Biochemist: The target is the integrase domain protein SAM domain protein from Ktedonobacter, possibly just one domain of it.

Target sequence: MVSGSDDPPIFQEFRNALGTHDPKTVTAYLVTMRDFVTWLAAQPGGTPFHPTLLTETAVSGYMDSLQRSGRAPRTRSKALSGLRRFCQWAVDEGYLRRNPARAMERPTVVAVAPTELSDQQRFVLKQLVERYGSRRFAAIFALGYWAGTTDQ

Starting minibinder: RDEFVYDLDDDDDYEDFMIYVEDILDSVDNGEELTEDILRALIAFYVTFKERNPDPEELSPAGRELERRLKAAIRAALAEQQ

Backbone model:
């Protein structure tokens, strides 16, 4: 259970702004930001937390620390997503001029591999092709749209 | 080189992938272009989302908004290929 009473006060403003995101996504963003603030507090000049401490150096340093501690690429991708969202919110609210996490490269492109599409999944894809189809989408549909591991 | 694979039949992988999808949708809202691989990922999520949520009238407000964003992003990407 994540406690909100230990959070920097600004996290409540952030949480309130996320009304359109899935609650599990919001929770994941807050877990990331709490971990980031904890890590930042151990760095020179990293406490007390204020959005102006969100620099490209701080973001890249945190992401590097996750990699060095052996965190999986999926976990690091989740962390980056949370940082990107928080930093974008901070830009929108005027705390930051630009998003320091935007240029960070995500870990390798995600492949999704259901073994076979269900009849309902095939129906939905057919509707997309019929309604919005293009030569590019038809190629995705016809040539195997669910890549498993693509860099074998 | 290194890729990781989400199994959308697994609930934990589905939920982790949803976070990735919402980040993609936020990036699109900020003007980033969709690559073919990212479009494929959005479509994979969309069809799985529809299977998991067969009655659209039972979607939560967040679920309805997510569906709206997904359809809009996919539609826009497909229209740019015309």
């Amino acid at each position: 259970m994540v406690s909100g009473s230990d959070d920097p006060p600004i996290f409540q403003e952030f949480r309130n702004a996320l009304g359109t995101h899935d609650p599990k996504t919001v929770t994941a963003y807050l877990v990331t930001m709490r971990d980031f603030v904890t890590w930042l507090a151990a760095q020179p000049g990293g406490t007390p937390f204020h959005p102006t401490l969100l620099t490209e150096t701080a973001v890249s340093g945190y992401m590097d620390s996750l990699q060095r501690s052996g965190r999986a690429p999926r976990t690091r991708s989740k962390a980056l997503s949370g940082l990107r969202r928080f930093c974008q919110w901070a830009v929108d609210e005027g705390y930051l001029r630009r998003n320091p996490a935007r240029a960070m490269e995500r870990p390798t492109v995600v492949a999704v591999a259901p073994t076979e599409l269900s009849d309902q999944q095939r129906f939905v894809l057919k509707q997309l092709v019929e309604r919005y189809g293009s030569r590019r989408f038809a190629a995705i549909f016809a040539l195997g749209y669910w890549a498993g591991t693509t860099d074998q | 080189r290194d890729e990781f694979v989400y199994d959308l039949d697994d609930d934990d992988d589905y939920e982790d992938f949803m976070i990735y999808v919402e980040d993609i949708l936020d990036s699109v809202d900020n003007g980033e272009e969709l690559t073919e691989d990212i479009l494929r990922a959005l479509i994979a999520f969309y069809v799985t989302f529809k299977e998991r949520n067969p009655d659209p009238e039972e979607l939560s407000p967040a679920g309805r908004e997510l569906e709206r964003r997904l359809k809009a992003a996919i539609r826009a990407a497909l229209a740019e290929q015309q």

Structural biologist: No binder here has been made or tested; structures and binding effects are all predictions.

Biochemist: Would you expect Phe4Ile, Asp7Asn and Glu15Asp to help the binder engage the target?

Structural biologist: Yes, they should, and this variant becomes the running best. On the binder's first strand, Ile4 keeps phenylalanine's contacts with target Pro73 and Arg74, adds Pro107, and forms backbone hydrogen bonds with Thr108 and Val110. Isoleucine favors strands, which may encourage that pairing, though its contribution isn't isolated. Binder Asn7 grazes target Val112, and Asp15 retains the salt bridge to target Lys24.

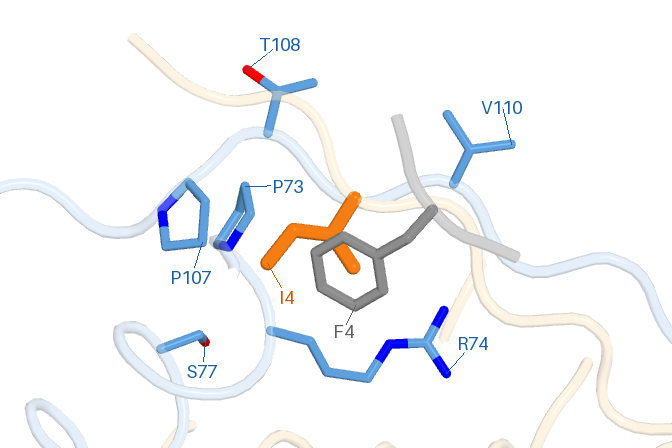
Phe4Ile near target Pro73, Arg74, Pro107, Thr108 and Val110, with the old side chain gray, the new one orange and target residues blue. In every panel, a dashed line is a polar contact in that particular model; the discussion ignores those that don't recur across predictions.

Biochemist: Does Leu39Phe compromise recognition of the target?

Structural biologist: No, predicted recognition is unaffected, so the running best stays. Either hydrophobic side chain lies against target Phe137 from the binder's second helix, and the ring finds no extra partner.

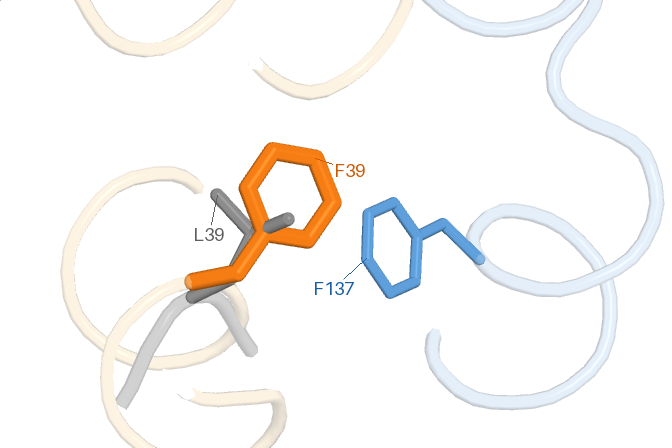
Leu39Phe beside target Phe137.

Biochemist: Would Ala62Lys make the binder better?

Structural biologist: Probably not; it looks worse. Ala62, in the third helix, skims the target's Thr20 to Pro23. Lysine gains a hydrogen bond to the backbone of target His21, but binder Asp16 stops packing against target Arg74. Perhaps the longer side chain nudges the binder aside.

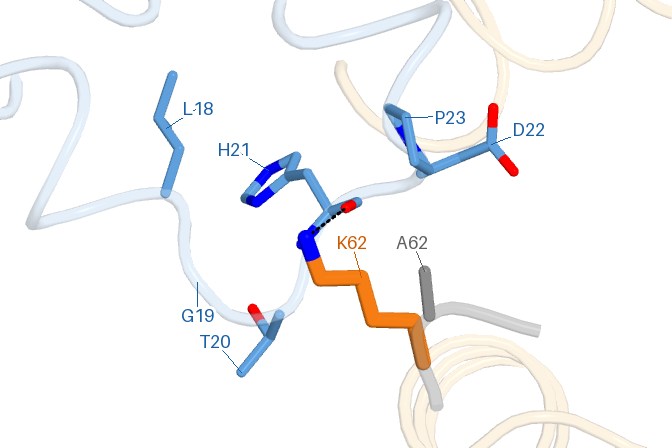
Ala62Lys near target Thr20, His21, Asp22 and Pro23.

Biochemist: Is binding enhanced by Ile4Tyr, Asp13Ser and Arg75Thr?

Structural biologist: No, it is predicted to diminish. Binder Tyr4 keeps the strand pairing and reaches target Ser77 and Val109, while Thr75 still touches target Tyr132. In the first helix, Ser13 reduces a salt bridge with target Arg74 to a hydrogen bond. Losing that charge could be the cost.

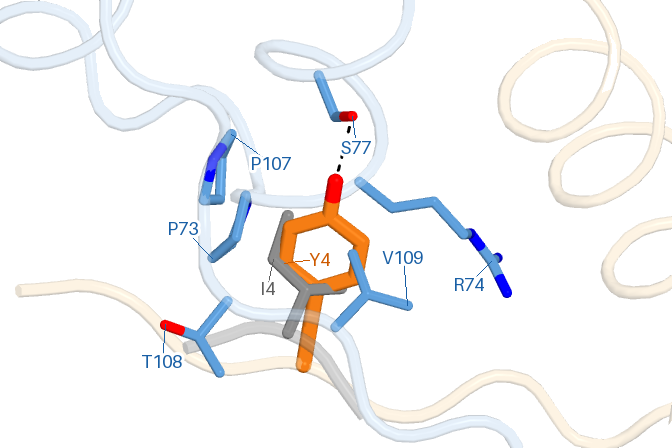
Ile4Tyr near target Pro73, Arg74, Ser77 and Val109.

Biochemist: Tell me whether Ile19Lys, Glu22Lys, Glu65Ala and Leu78Tyr affect binding.

Structural biologist: They seem to: predicted binding weakens drastically, and no reliable binding arrangement emerges. Previously, binder Ile19 lay against target Thr25, Ala28 and Lys78, Glu22 hydrogen-bonded to target Thr25, Glu65 touched target Thr20, and Leu78 met target Leu128, Tyr132 and Phe137. A lysine beside target Lys78 might be repelled, but that is conjecture.

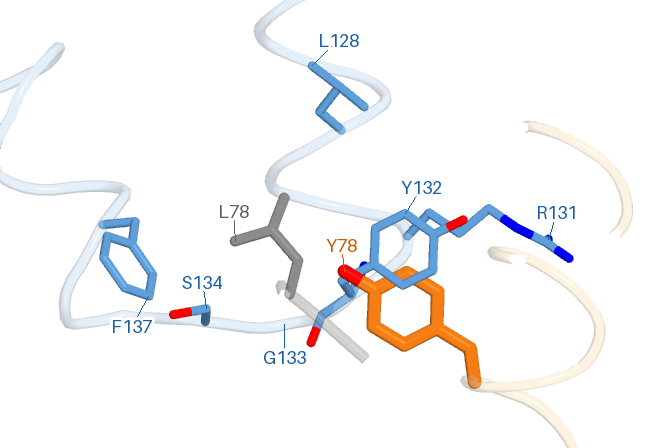
Leu78Tyr, laid onto the earlier design's pose, near target Leu128, Tyr132 and Phe137.

Biochemist: Would you expect Glu22Lys alone to help engagement?

Structural biologist: No, modelled engagement seems unaffected, and we keep the running best. Lysine retains the hydrogen bond to target Thr25 and forms a salt bridge with target Asp22, while binder Met18 and Ile19 each lose a contact. This substitution alone therefore can't account for the previous result.

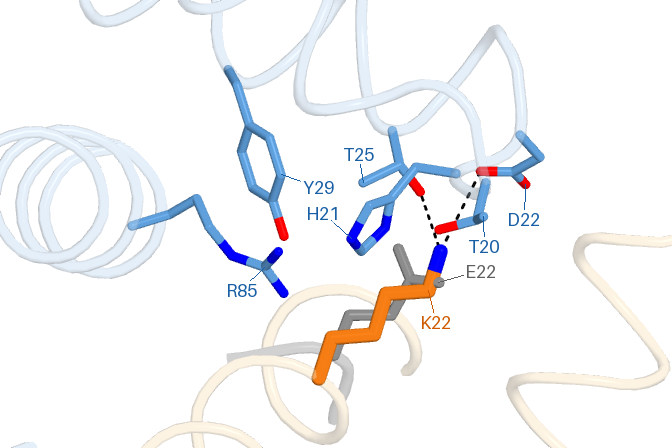
Glu22Lys near target His21, Asp22 and Thr25.

Biochemist: Does Asp2Glu compromise recognition?

Structural biologist: No, predicted recognition improves, giving a new running best. Both acids, just ahead of the binder's strand, touch target Pro73 and form a salt bridge with Arg76. The backbone hydrogen bond moves from target Thr108 to Val109, suggesting shifted strand pairing, though the contacts don't establish why this variant gains.

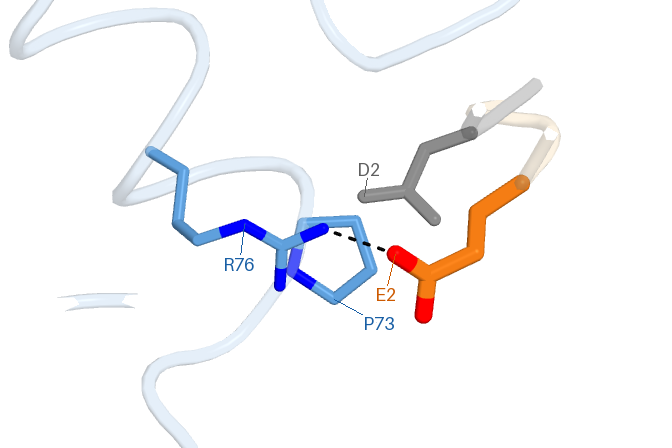
Asp2Glu near target Pro73 and Arg76, with the old binder laid onto the new pose.

Biochemist: Would Met18Ala, Ile19Met and Arg75Lys make the binder better?

Structural biologist: Probably not; the prediction is worse. Binder Ala18 loses contact with target Asp22, Met19 exchanges target Thr25 for Tyr29, and Lys75 stays against target Tyr132. Binder Asp15 and Arg69 also end up near like charges, target Asp22 and Arg85, so the first helix may sit less comfortably.

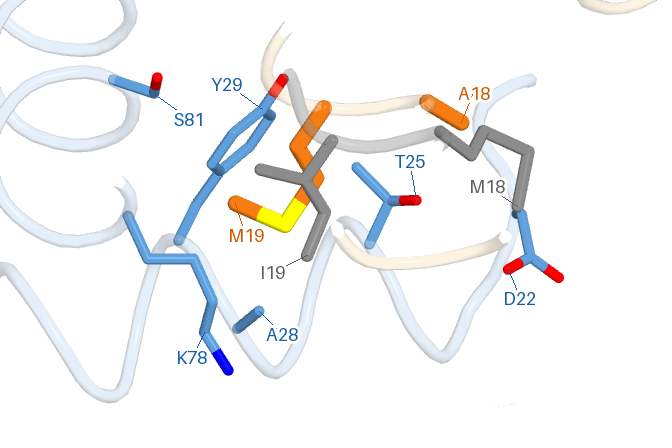
Ile19Met and Met18Ala near target Asp22, Thr25, Tyr29 and Lys78.

Biochemist: Is binding enhanced by Glu22Leu, Asn30Arg, Lys71Glu and Gln81Met?

Structural biologist: Yes, the prediction is enhanced, and all four join the running best. Binder Met81 replaces glutamine against target Phe137, plausibly a better hydrophobic match. However, Leu22 gives up hydrogen bonds to target His21 and Thr25, Arg30 adds contact with the like-charged target Arg102, and Glu71 has no lasting partner. The contacts leave the gain largely unexplained.

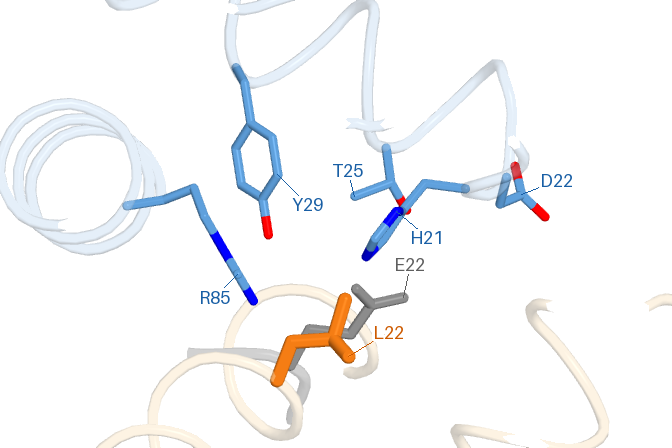
Glu22Leu near target His21, Thr25, Tyr29 and Arg85.

Biochemist: Tell me whether Ile19Arg, Glu36Asp, Ala44Met and Leu78Phe affect binding.

Structural biologist: They seem to: computed binding weakens sharply, despite added contacts. Binder Asp36 forms a salt bridge with target Arg136, Met44 reaches target Leu117 and Trp146, and Phe78 adds target Ser134. Arg19 leaves target Lys78 for Thr25 and Ala28. Positive charge at binder position 19 is again a suspect, as is crowding by the larger side chains.

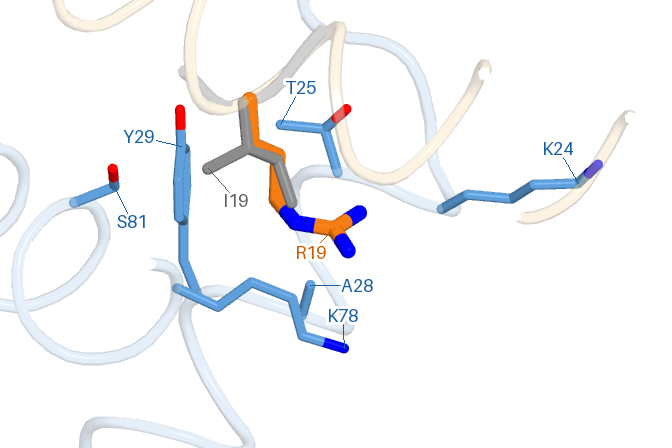
Ile19Arg near target Thr25, Ala28 and Lys78.

Biochemist: Would you expect Glu2Asp, Leu22Val and Tyr46His to help engagement?

Structural biologist: No, it seems unaffected in the prediction, so none is kept. Binder Asp2 retains glutamate's contacts, including the backbone bond to target Val109, so that pairing apparently doesn't require the longer acid. Val22, like leucine, only brushes the target, and His46 keeps target Leu128 but loses Val124.

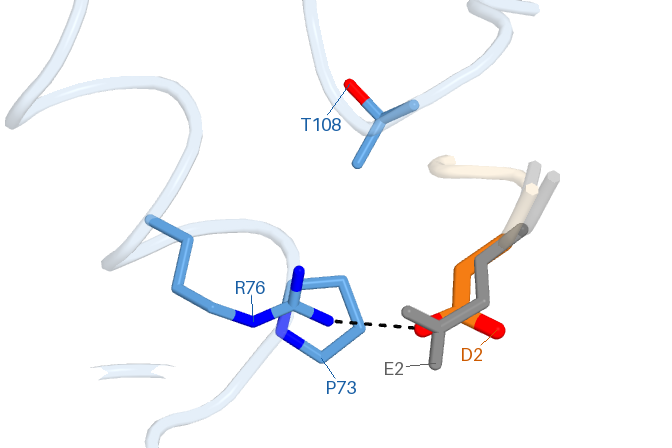
Glu2Asp near target Pro73, Arg76 and Thr108.

Biochemist: Do Arg30Thr, Val47Asp and Leu78Ile compromise recognition?

Structural biologist: Yes, predicted recognition suffers. Binder Thr30 hydrogen-bonds to target Arg102, but Asp47 loses valine's packing against target Val124 and Leu125, and Ile78 loses leucine's against target Tyr132 and Phe137. I suspect the missing hydrophobic contact, since a carboxylate suits such surfaces poorly.

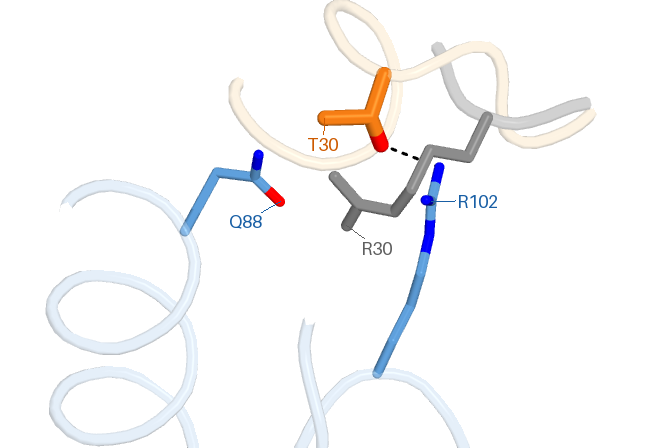
Arg30Thr near target Gln88 and Arg102.

Biochemist: Would Ile4Lys, Tyr20Arg, Glu51His and Arg69Ala make the binder better?

Structural biologist: Probably not; it looks far worse, and docks differently. Binder Lys4 loses the strand pairing, and His51 the hydrogen bonds to target Ser118 and Gln121. Arg20 leaves target Arg106 and Val110 for Asp22 and Lys24, while Ala69 grazes target Arg74. Placing positive charges where the binder faced target arginines may disfavor the earlier arrangement.

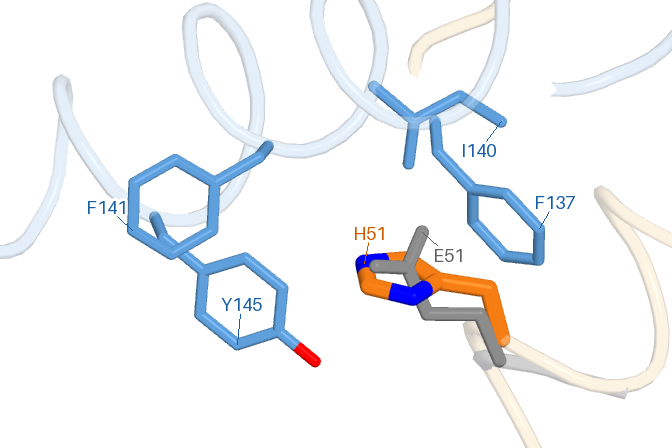
Glu51His near target Phe137, Ile140, Phe141 and Tyr145, with the old binder laid onto the new pose.

Biochemist: Is binding enhanced by Tyr6Phe, Asp13Leu and Asp16Glu?

Structural biologist: No, it is predicted to fall steeply. Binder Phe6 keeps tyrosine's contacts, but Leu13 can't form aspartate's salt bridge with target Arg74, and Glu16 switches its bridge from target Lys78 to Arg74. One acid now serves a basic patch that had two, a plausible cause.

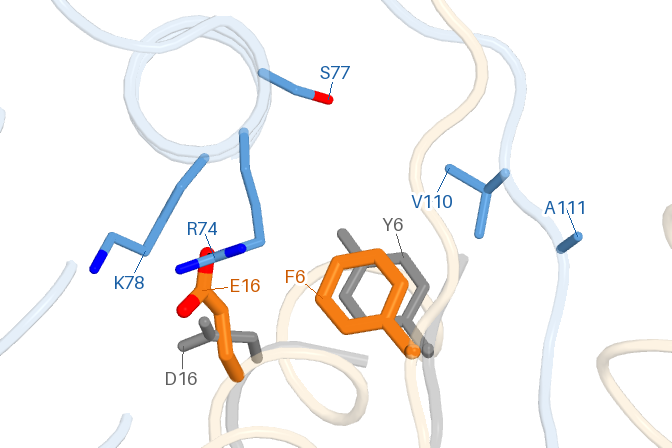
Tyr6Phe and Asp16Glu near target Arg74, Lys78, Val110 and Ala111.

Biochemist: Tell me whether Leu22Ser, Asp23Asn, Leu78Val and Met81Glu affect binding.

Structural biologist: They seem to: modelled binding weakens greatly. Binder Asn23 still hydrogen-bonds to the target but forfeits salt bridges with its Arg84 and Arg106, and Glu81 abandons target Phe137 for Ser134. Either loss could matter, and the strand pairing shifts too. Binder Ser22 remains peripheral, and Val78 keeps leucine's partners.

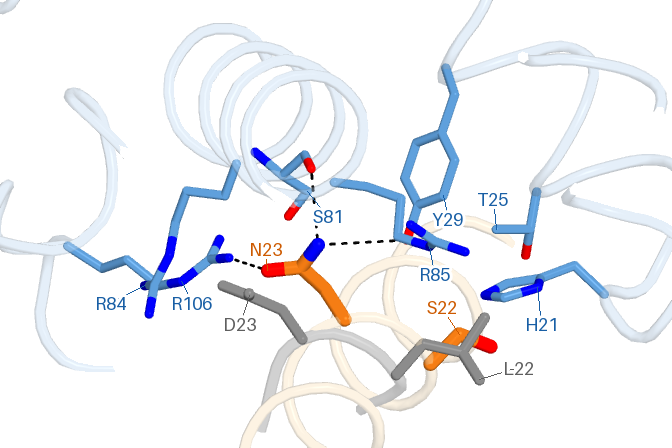
Asp23Asn and Leu22Ser near target Thr25, Ser81, Arg84 and Arg106.

Biochemist: Would you expect Arg30Gly, Arg40Asp, Glu51Ala and Glu57Ala to help engagement?

Structural biologist: No, predicted engagement seems unaffected, and the running best stands. Binder Ala51 loses hydrogen bonds to target Ser118 and Gln121. In possible compensation, Gly30 removes a like charge beside target Arg102, and Asp40 trades packing against target Phe141 for a salt bridge with Arg136. Binder position 57 has no stable contact either way.

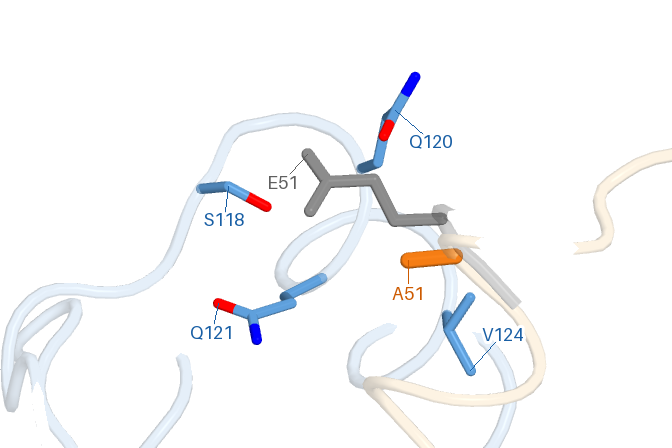
Glu51Ala near target Ser118, Gln120 and Gln121.

Biochemist: Which design is best overall?

Structural biologist: The one carrying Asp2Glu, Phe4Ile, Asp7Asn, Glu15Asp, Glu22Leu, Asn30Arg, Lys71Glu and Gln81Met. It is predicted to bind far better than the start, with a confidently modelled interface.

Final sequence: REEIVYNLDDDDDYDDFMIYVLDILDSVDRGEELTEDILRALIAFYVTFKERNPDPEELSPAGRELERRLEAAIRAALAEMQ

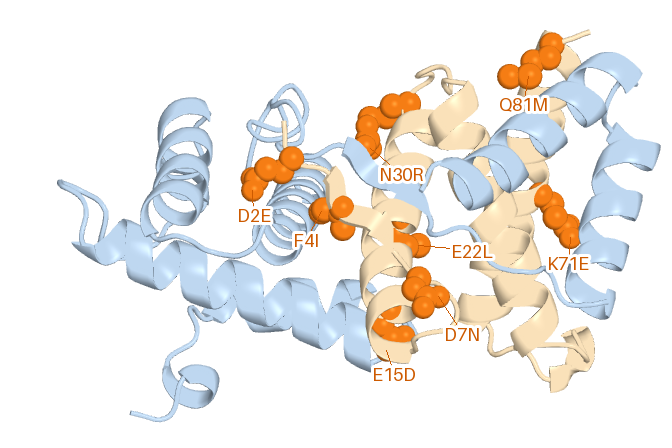
The whole final complex, with the target pale blue, the binder pale orange and side chains that differ from the start as orange spheres.

Biochemist: What does this target want from a binder?

Structural biologist: The predictions favor three features, inferred mostly from combined substitutions. First comes a strand, with binder Ile4 and Tyr6 pairing along target Val109 to Ala113, preceded by an acid at position 2 for target Arg76.

Second is an acidic helix face: binder Asp13 for target Arg74, Asp15 for Lys24, Asp16 for Lys78, Asp23 for Arg84 and Arg106, and Asp26 for Arg85.

Third is hydrophobic packing: binder Val47 against target Val124 and Leu125, and binder Ile43, Leu78 and Met81 around target Phe137.

Binder positions 22 and 39 appear tolerant. The predictions argue against removing the acids at binder positions 13 and 23, adding positive charge at 4, 19 or 20, putting acids at 47 or 81, and introducing lysine at 62.